Engineer: The target is the flagellar secretion chaperone FliS from Paenibacillaceae: MAMPNAYQSYQKNKYETASPHRLTLMLYNGAVQFAERAHKAIQSGSLEDTNKYIQKVQDIIYELMTSLNEPEGGELARNLKNIYVYLIDRLVQANIKKNADYVEEVIRHLKELQSAWEQIGKEVSLG

The starting minibinder is: SNNGLSLEKQIKENPNLLAEYYIKKYMKRGKRLMKKIKKAKTKKERKALKKELKWAISVIEAILENYPGVPKKVVKEAKKFIKKAEKVANAPHD

Predicted complex (target, then binder):
């Protein structure tokens, strides 16, 4: 280790970069779990649980959208926002129609986003 | 540097510390939102603030479910906060 200040700055920058990434993963995990509960609730005919868990997924997706930095994130941030808006709409349709297929689509997309986000974290950690 | 790798290992080995940090951060945000809701002068502003409070509640719930290793004291405080915050977010006024 060379100099204390440079070393501390390097560690702080890495930690700060990793923390927002970890939050995003936590949100994807939570959204998937709530969506799986919504799927189960639709198939069991529980209208109250269906509405409850669909709304919780939407809440998490809205939080993901508010953390996007569209002006600085460019095309990636815009594409993510479009995906999130699409998922929110699919969840609206799932709740109106009580159709688990819409929730299955949402789960598939959330898991794909989660996997991609995990891969980004691995690349940052290696660099 | 080995210390950079050690920090990454510490984060990976202690996800409950990060979970606890975010639970407390969202609780703090939720408490601020509850104060703003009480001070809101228009129905439109109040509705928007209640939506943000609901988002914060759902985030805390998601973290609690995915990270059961968070200290029981923090879990208890978070559940108490959620119960109070839900009453504010869902209060009928219209």
């Amino acid at each position: 280790m060379a100099m204390p200040n440079a070393y501390q700055s390097y560690q702080k920058n890495k930690y700060e970069t990793a923390s927002p990434h970890r939050l995003t993963l936590m949100l994807y995990n939570g959204a998937v779990q709530f969506a799986e509960r919504a799927h189960k609730a639709i198939q069991s005919g529980s209208l109250e649980d269906t509405n409850k868990y669909i709304q919780k997924v939407q809440d998490i997706i809205y939080e993901l959208m508010t953390s996007l930095n569209e002006p600085e994130g460019g095309e990636l941030a815009r594409n993510l926002k479009n995906i999130y808006v699409y998922l929110i709409d699919r969840l609206v349709q799932a709740n109106i129609k009580k159709n688990a297929d819409y929730v299955e689509e949402v789960i598939r997309h959330l898991k794909e986003l989660q996997s991609a986000w995990e891969q980004i974290g691995k690349e940052v950690s290696l660099g | 540097s080995n210390n950079g790798l050690s920090l990454e290992k510490q984060i990976k080995e202690n996800p409950n510390l990060l979970a606890e940090y975010y639970i407390k951060k969202y609780m703090k945000r939720g408490k601020r939102l509850m104060k703003k809701i009480k001070k809101a002068k228009t129905k439109k502003e109040r509705k928007a603030l209640k939506k943000e409070l609901k988002w914060a509640i759902s985030v805390i719930e998601a973290i609690l479910e995915n990270y059961p290793g968070v200290p029981k004291k923090v879990v208890k405080e978070a559940k108490k906060f959620i119960k109070k915050a839900e009453k504010v977010a869902n209060a009928p006024h219209d």

Analyst: Every structure and change in binding discussed here is predicted, not measured.

Engineer: How does the binder mutation E8L compare with the starting design in affinity?

Analyst: It is predicted to fall short. Binder E8, in helix 1, forms a salt bridge with target K14. Leucine has no charge to pair with the lysine, which may explain the loss, though the variant has no reliable pose.

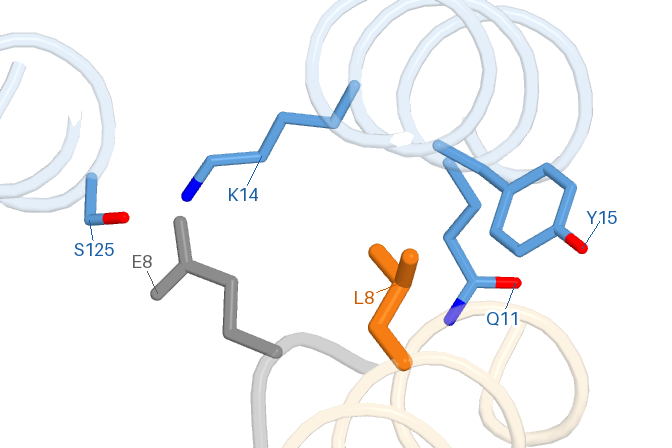
E8L is overlaid on the earlier pose, with the old side chain gray, the new one orange and target Q11, K14, Y15 and S125 blue. These views use one predicted model apiece and draw its polar contacts as dashes; the text goes by what most predictions agree on, which may be fewer bonds.

Engineer: Would swapping the incumbent for A19L improve binding?

Analyst: No, it is a predicted setback. Binder A19, in helix 2, only grazes target M26. Leucine may be too bulky there, but without a trustworthy model of the complex that is a guess.

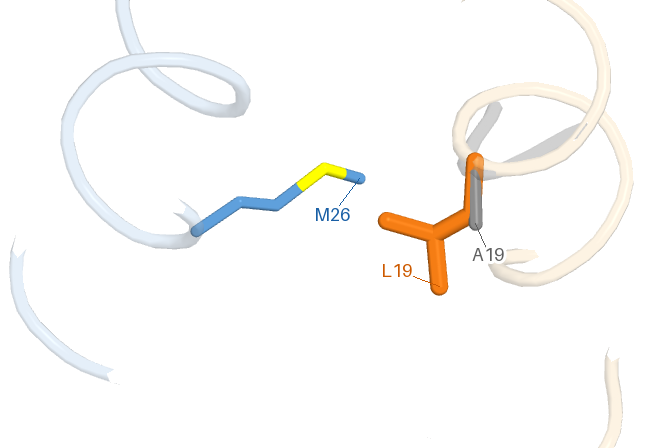
A19L is overlaid on the earlier pose beside target M26.

Engineer: If R29Y were built, would it beat the incumbent?

Analyst: Probably not; it is expected to bind less well, so the starting design stays. Binder R29, in helix 2, makes a salt bridge with target E63. The variant's placement is uncertain, but a neutral tyrosine cannot replace that charge pairing.

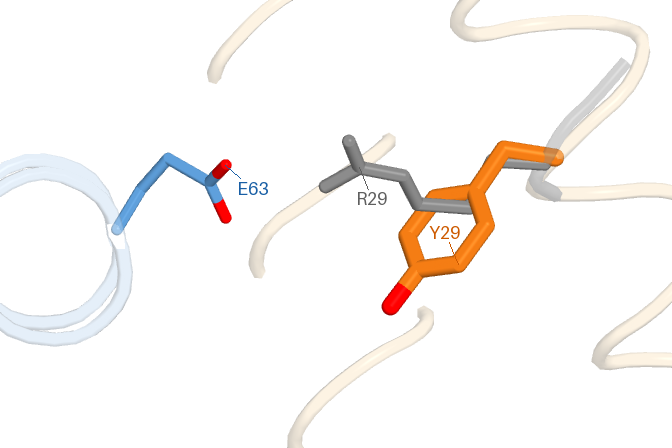
R29Y is overlaid on the earlier pose beside target E63.

Engineer: How does I11M compare?

Analyst: It outperforms the incumbent in predicted affinity and takes its place. In helix 1, binder I11 rests against target Y15, whereas the longer, more flexible methionine just brushes target R22. So light a contact does not explain the gain.

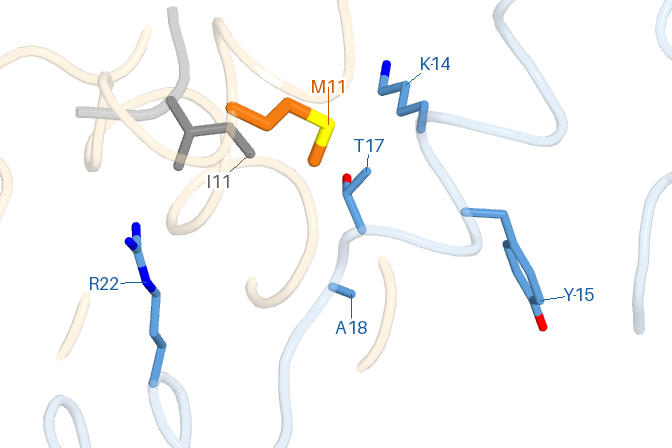
I11M is shown with target K14, Y15, T17, A18 and R22.

Engineer: Would adding L7V/A19L be an improvement?

Analyst: No, a large setback is predicted. Binder L7, in helix 1, lightly touches target K14, as binder A19 does target M26, and the variant cannot be placed reliably. A19L was already unfavorable alone; shortening L7 may add to the cost, but is not tested separately.

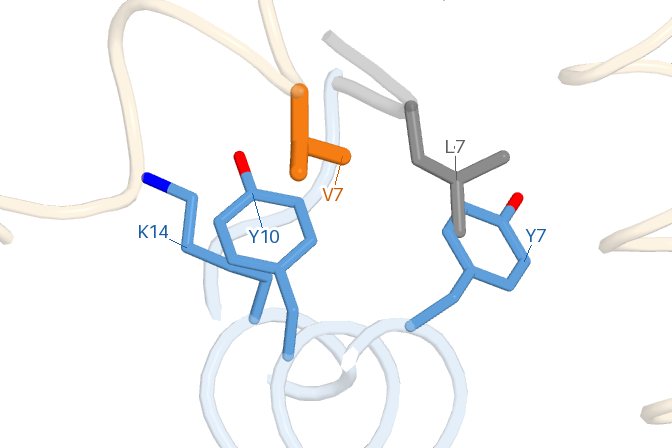
L7V is shown with target Y7, Y10 and K14.

Engineer: Would S58T beat the incumbent?

Analyst: Most likely, yes, by a wide predicted margin, and it is carried forward. Binder S58, in helix 3, touches and hydrogen-bonds to target D59. Threonine keeps that and also packs against target F34, K56 and I60. Its extra methyl group seems to fill a partly hydrophobic space while the hydroxyl still serves the aspartate.

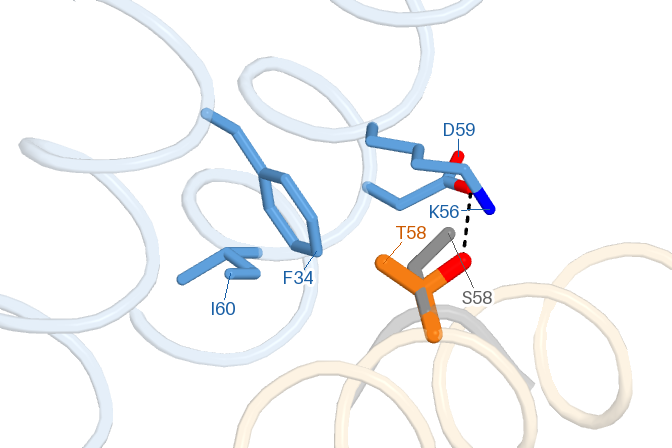
S58T is shown with target F34, K56, D59 and I60.

Engineer: Where does Y21D stand against that design?

Analyst: It comes out ahead in computed binding and becomes the incumbent. Neither residue at this helix 2 position holds a steady contact with the target, so the contacts leave the gain unexplained.

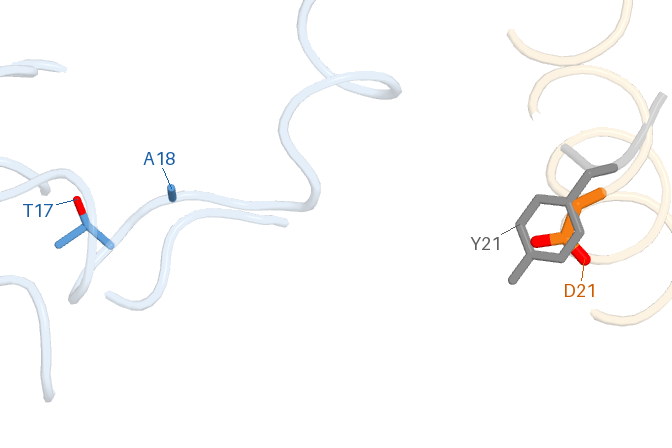
Y21D is shown with target T17 and A18.

Engineer: Would switching to K12L/E65V help?

Analyst: No, predicted binding drops sharply. Binder K12, in helix 1, skims target R22 and S125, while leucine packs against R22. In helix 3, binder E65 gives up its salt bridge with target R37, and valine lies against target Q33 and F34. The binder shifts: its W55 gains packing, but its Y26 and R29 lose hold of target E63. The lost charge pairs are plausible causes, though neither mutation is isolated.

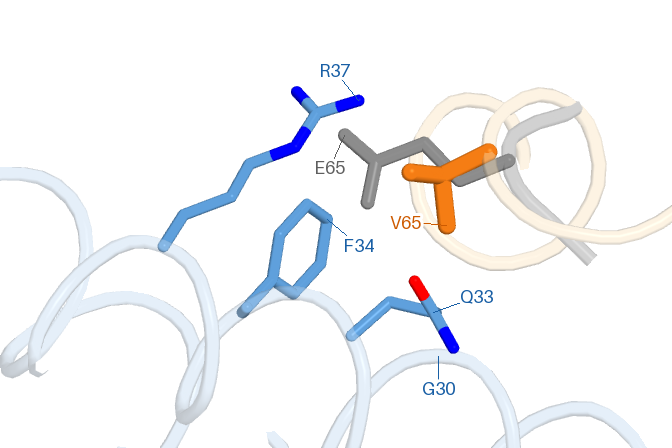
E65V is shown with target G30, Q33, F34 and R37, the old binder overlaid on the new pose.

Engineer: If K12R/Y26R were made, would it bind better?

Analyst: Probably not; it is expected to fall far short. Binder K12 has only glancing contacts, but binder Y26, in helix 2, packs against target L23 and E63 and hydrogen-bonds to the latter. Losing that ring may be the greater cost, but the mutations come together and yield no dependable pose.

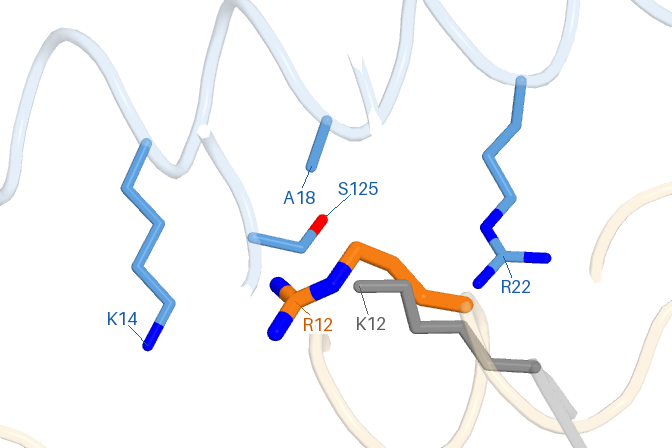
K12R is shown with target K14, A18, R22 and S125.

Engineer: How does L18K/Y67F compare?

Analyst: Its predicted affinity is far lower. Binder L18, in helix 2, sits against target R22 and M26. In a shifted pose, lysine keeps R22 and hydrogen-bonds to the backbone of target T17, but leaves M26. Binder loop residue 67 touches M26 with either ring. A charge in place of hydrophobic packing may be responsible, though the missing tyrosine hydroxyl could also matter.

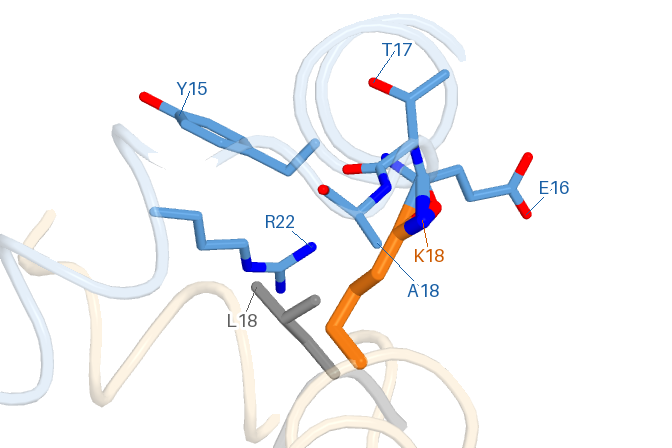
L18K is shown with target Y15, T17 and R22, the old binder overlaid on the new pose.

Engineer: Would D21H improve on the incumbent?

Analyst: No, it is a lateral change in predicted binding, and binder D21 stays. Neither side chain engages the target steadily, and the tie suggests that the earlier gain here does not require a negative charge.

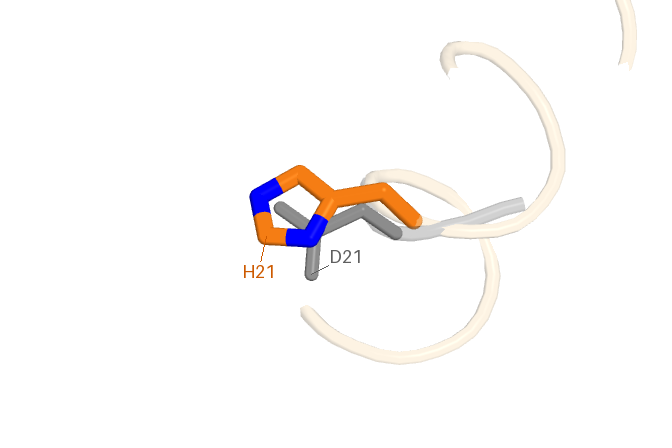
D21H is shown with no target residue near enough to draw.

Engineer: Would a K9E/K12L design beat the incumbent?

Analyst: Most likely, yes; it is predicted to bind better, and both mutations are kept. In helix 1, binder K9 has no lasting contact, whereas glutamate hydrogen-bonds to target Y7 and Q11. Binder L12 goes beyond lysine's light touches, packing against target K14 and Y15 and making a backbone hydrogen bond with target R22. The pose shifts, bringing binder M11 and D21 into contact with Y15 too. Helix 1 appears better seated, but neither mutation can take the credit alone.

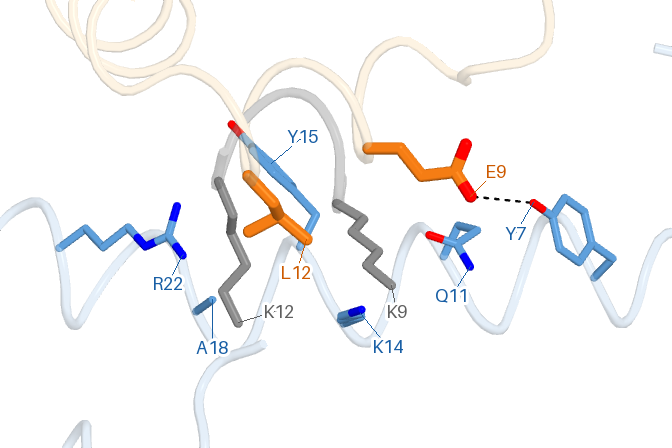
K9E/K12L is shown with target Y7, Q11, K14, Y15 and R22, the old binder overlaid on the new pose.

Engineer: How does Y22I measure up?

Analyst: It falls far below the incumbent in modelled affinity. Binder Y22, in helix 2, packs against target S19 and L23 and hydrogen-bonds to the serine's side chain and backbone. Isoleucine touches target L23 and M26 but cannot make those bonds. The pose moves, and binder T58 loses target F34, suggesting that the tyrosine helps position the wider interface.

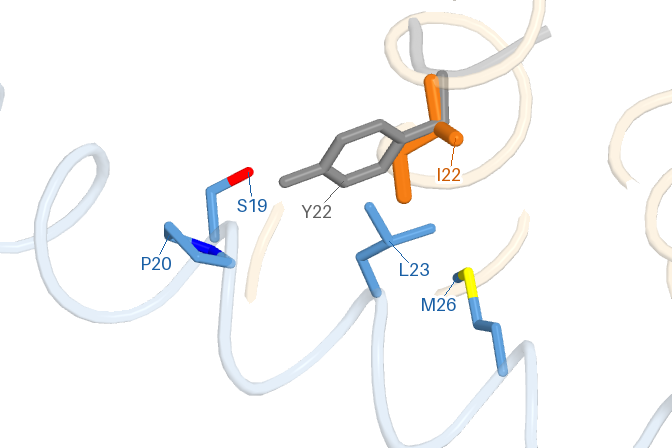
Y22I is shown with target S19, P20, L23 and M26.

Engineer: Would moving to K25G gain anything?

Analyst: No, predicted binding is about level, so the incumbent stays. Glycine removes the hydrogen bond from binder K25, in helix 2, to target Y15. Some helix 1 contacts also go, while binder Y22 gains contacts with target L23 and M26, perhaps compensating.

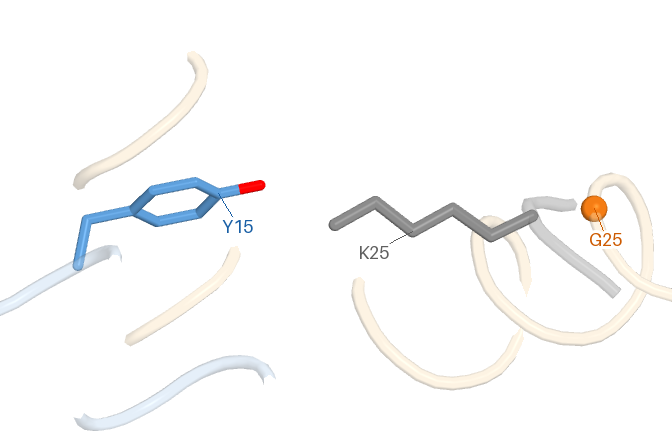
K25G is shown with target Y15.

Engineer: If L18F were built, would it come out ahead?

Analyst: Probably not; the two are predicted to be even, and leucine is retained. Binder L18 lies against target Y15, R22 and M26, while phenylalanine meets target S19, R22 and L23. The site seems to accept a larger hydrophobic group without rewarding it.

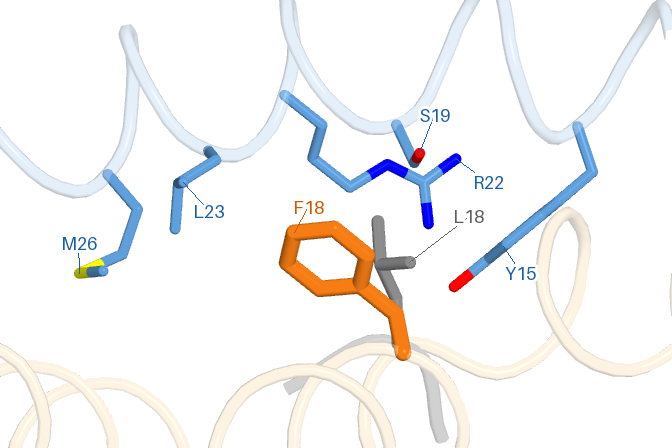
L18F is shown with target Y15, S19, R22, L23 and M26.

Engineer: How does A62L/N66Y compare?

Analyst: It is predicted to bind far more weakly. In helix 3, binder A62 fits against target F34, and binder N66 hydrogen-bonds to target N29 and Q33. Larger side chains may crowd this close approach, but there is no credible pose to check, and their effects cannot be separated.

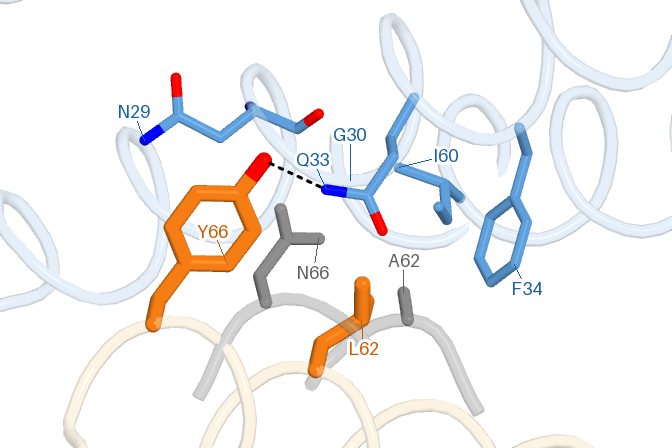
A62L/N66Y is shown with target N29, G30, Q33, F34 and I60.

Engineer: Would swapping in E65T help?

Analyst: No, it is a large computed setback. Binder E65 pairs with target R37, whereas the shorter, neutral threonine only grazes target Q33 and R37. The lost salt bridge is the likely cause.

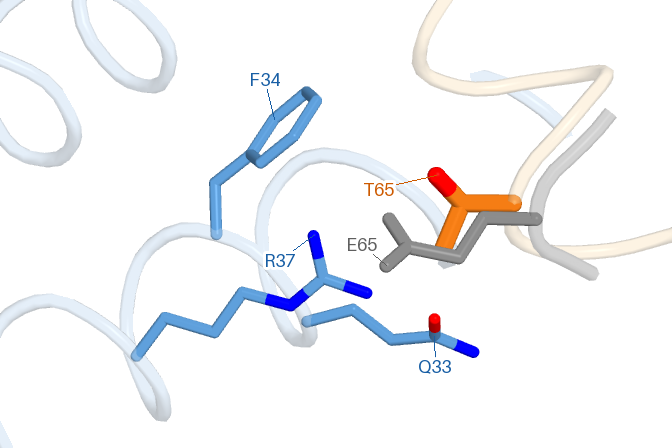
E65T is shown with target Q33, F34 and R37.

Engineer: Would E65A beat the incumbent?

Analyst: Probably not; it is expected to fall far behind, and its pose is unresolved. Alanine also removes the salt bridge with target R37. Together with the threonine and valine designs, this points to a need for glutamate's charge and reach.

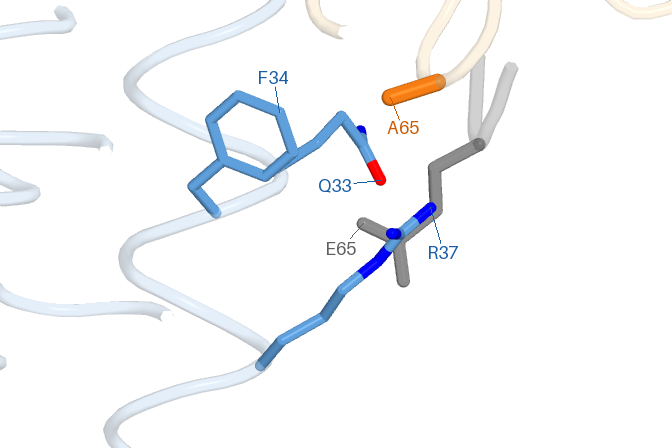
E65A is shown with target Q33, F34 and R37.

Engineer: Which design is best overall?

Analyst: The one carrying K9E/I11M/K12L/Y21D/S58T, which has a confidently modelled interface and far better predicted binding than the start: SNNGLSLEEQMLENPNLLAEDYIKKYMKRGKRLMKKIKKAKTKKERKALKKELKWAITVIEAILENYPGVPKKVVKEAKKFIKKAEKVANAPHD

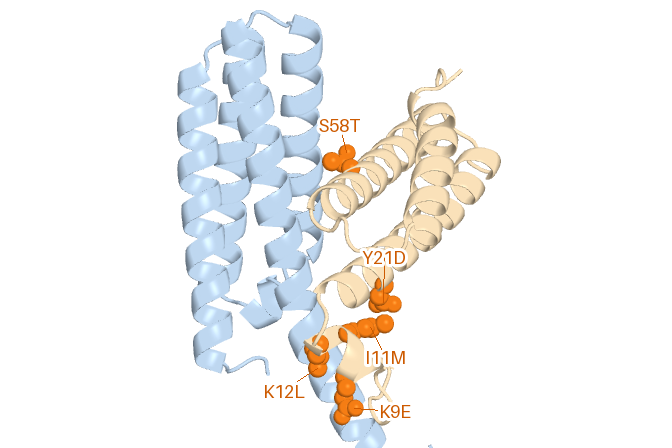
The final complex shows the target in pale blue and the binder in pale orange, with side chains that differ from the start as orange spheres.

Engineer: What does this target want from a binder?

Analyst: On binder helix 3, the predictions favor threonine at 58, bonding to target D59 while packing near F34, and glutamate at 65, facing target R37. On helix 2, they favor tyrosine at 22 for target S19, arginine at 29 for target E63, and a hydrophobic residue at 18, either leucine or phenylalanine. On helix 1, they favor glutamate at 8, methionine at 11, and E9 with L12, along the target's surface from Y7 to Y15. Keeping binder Y26, a small A62 and a polar N66 also looks sensible, though that rests on paired mutations.

Binder position 21 does about equally well with aspartate or histidine, and 25 tolerates glycine. The predictions argue against breaking the salt bridges to target R37 and E63, putting leucine at binder position 19, or trading binder Y22's hydrogen bonds for packing alone.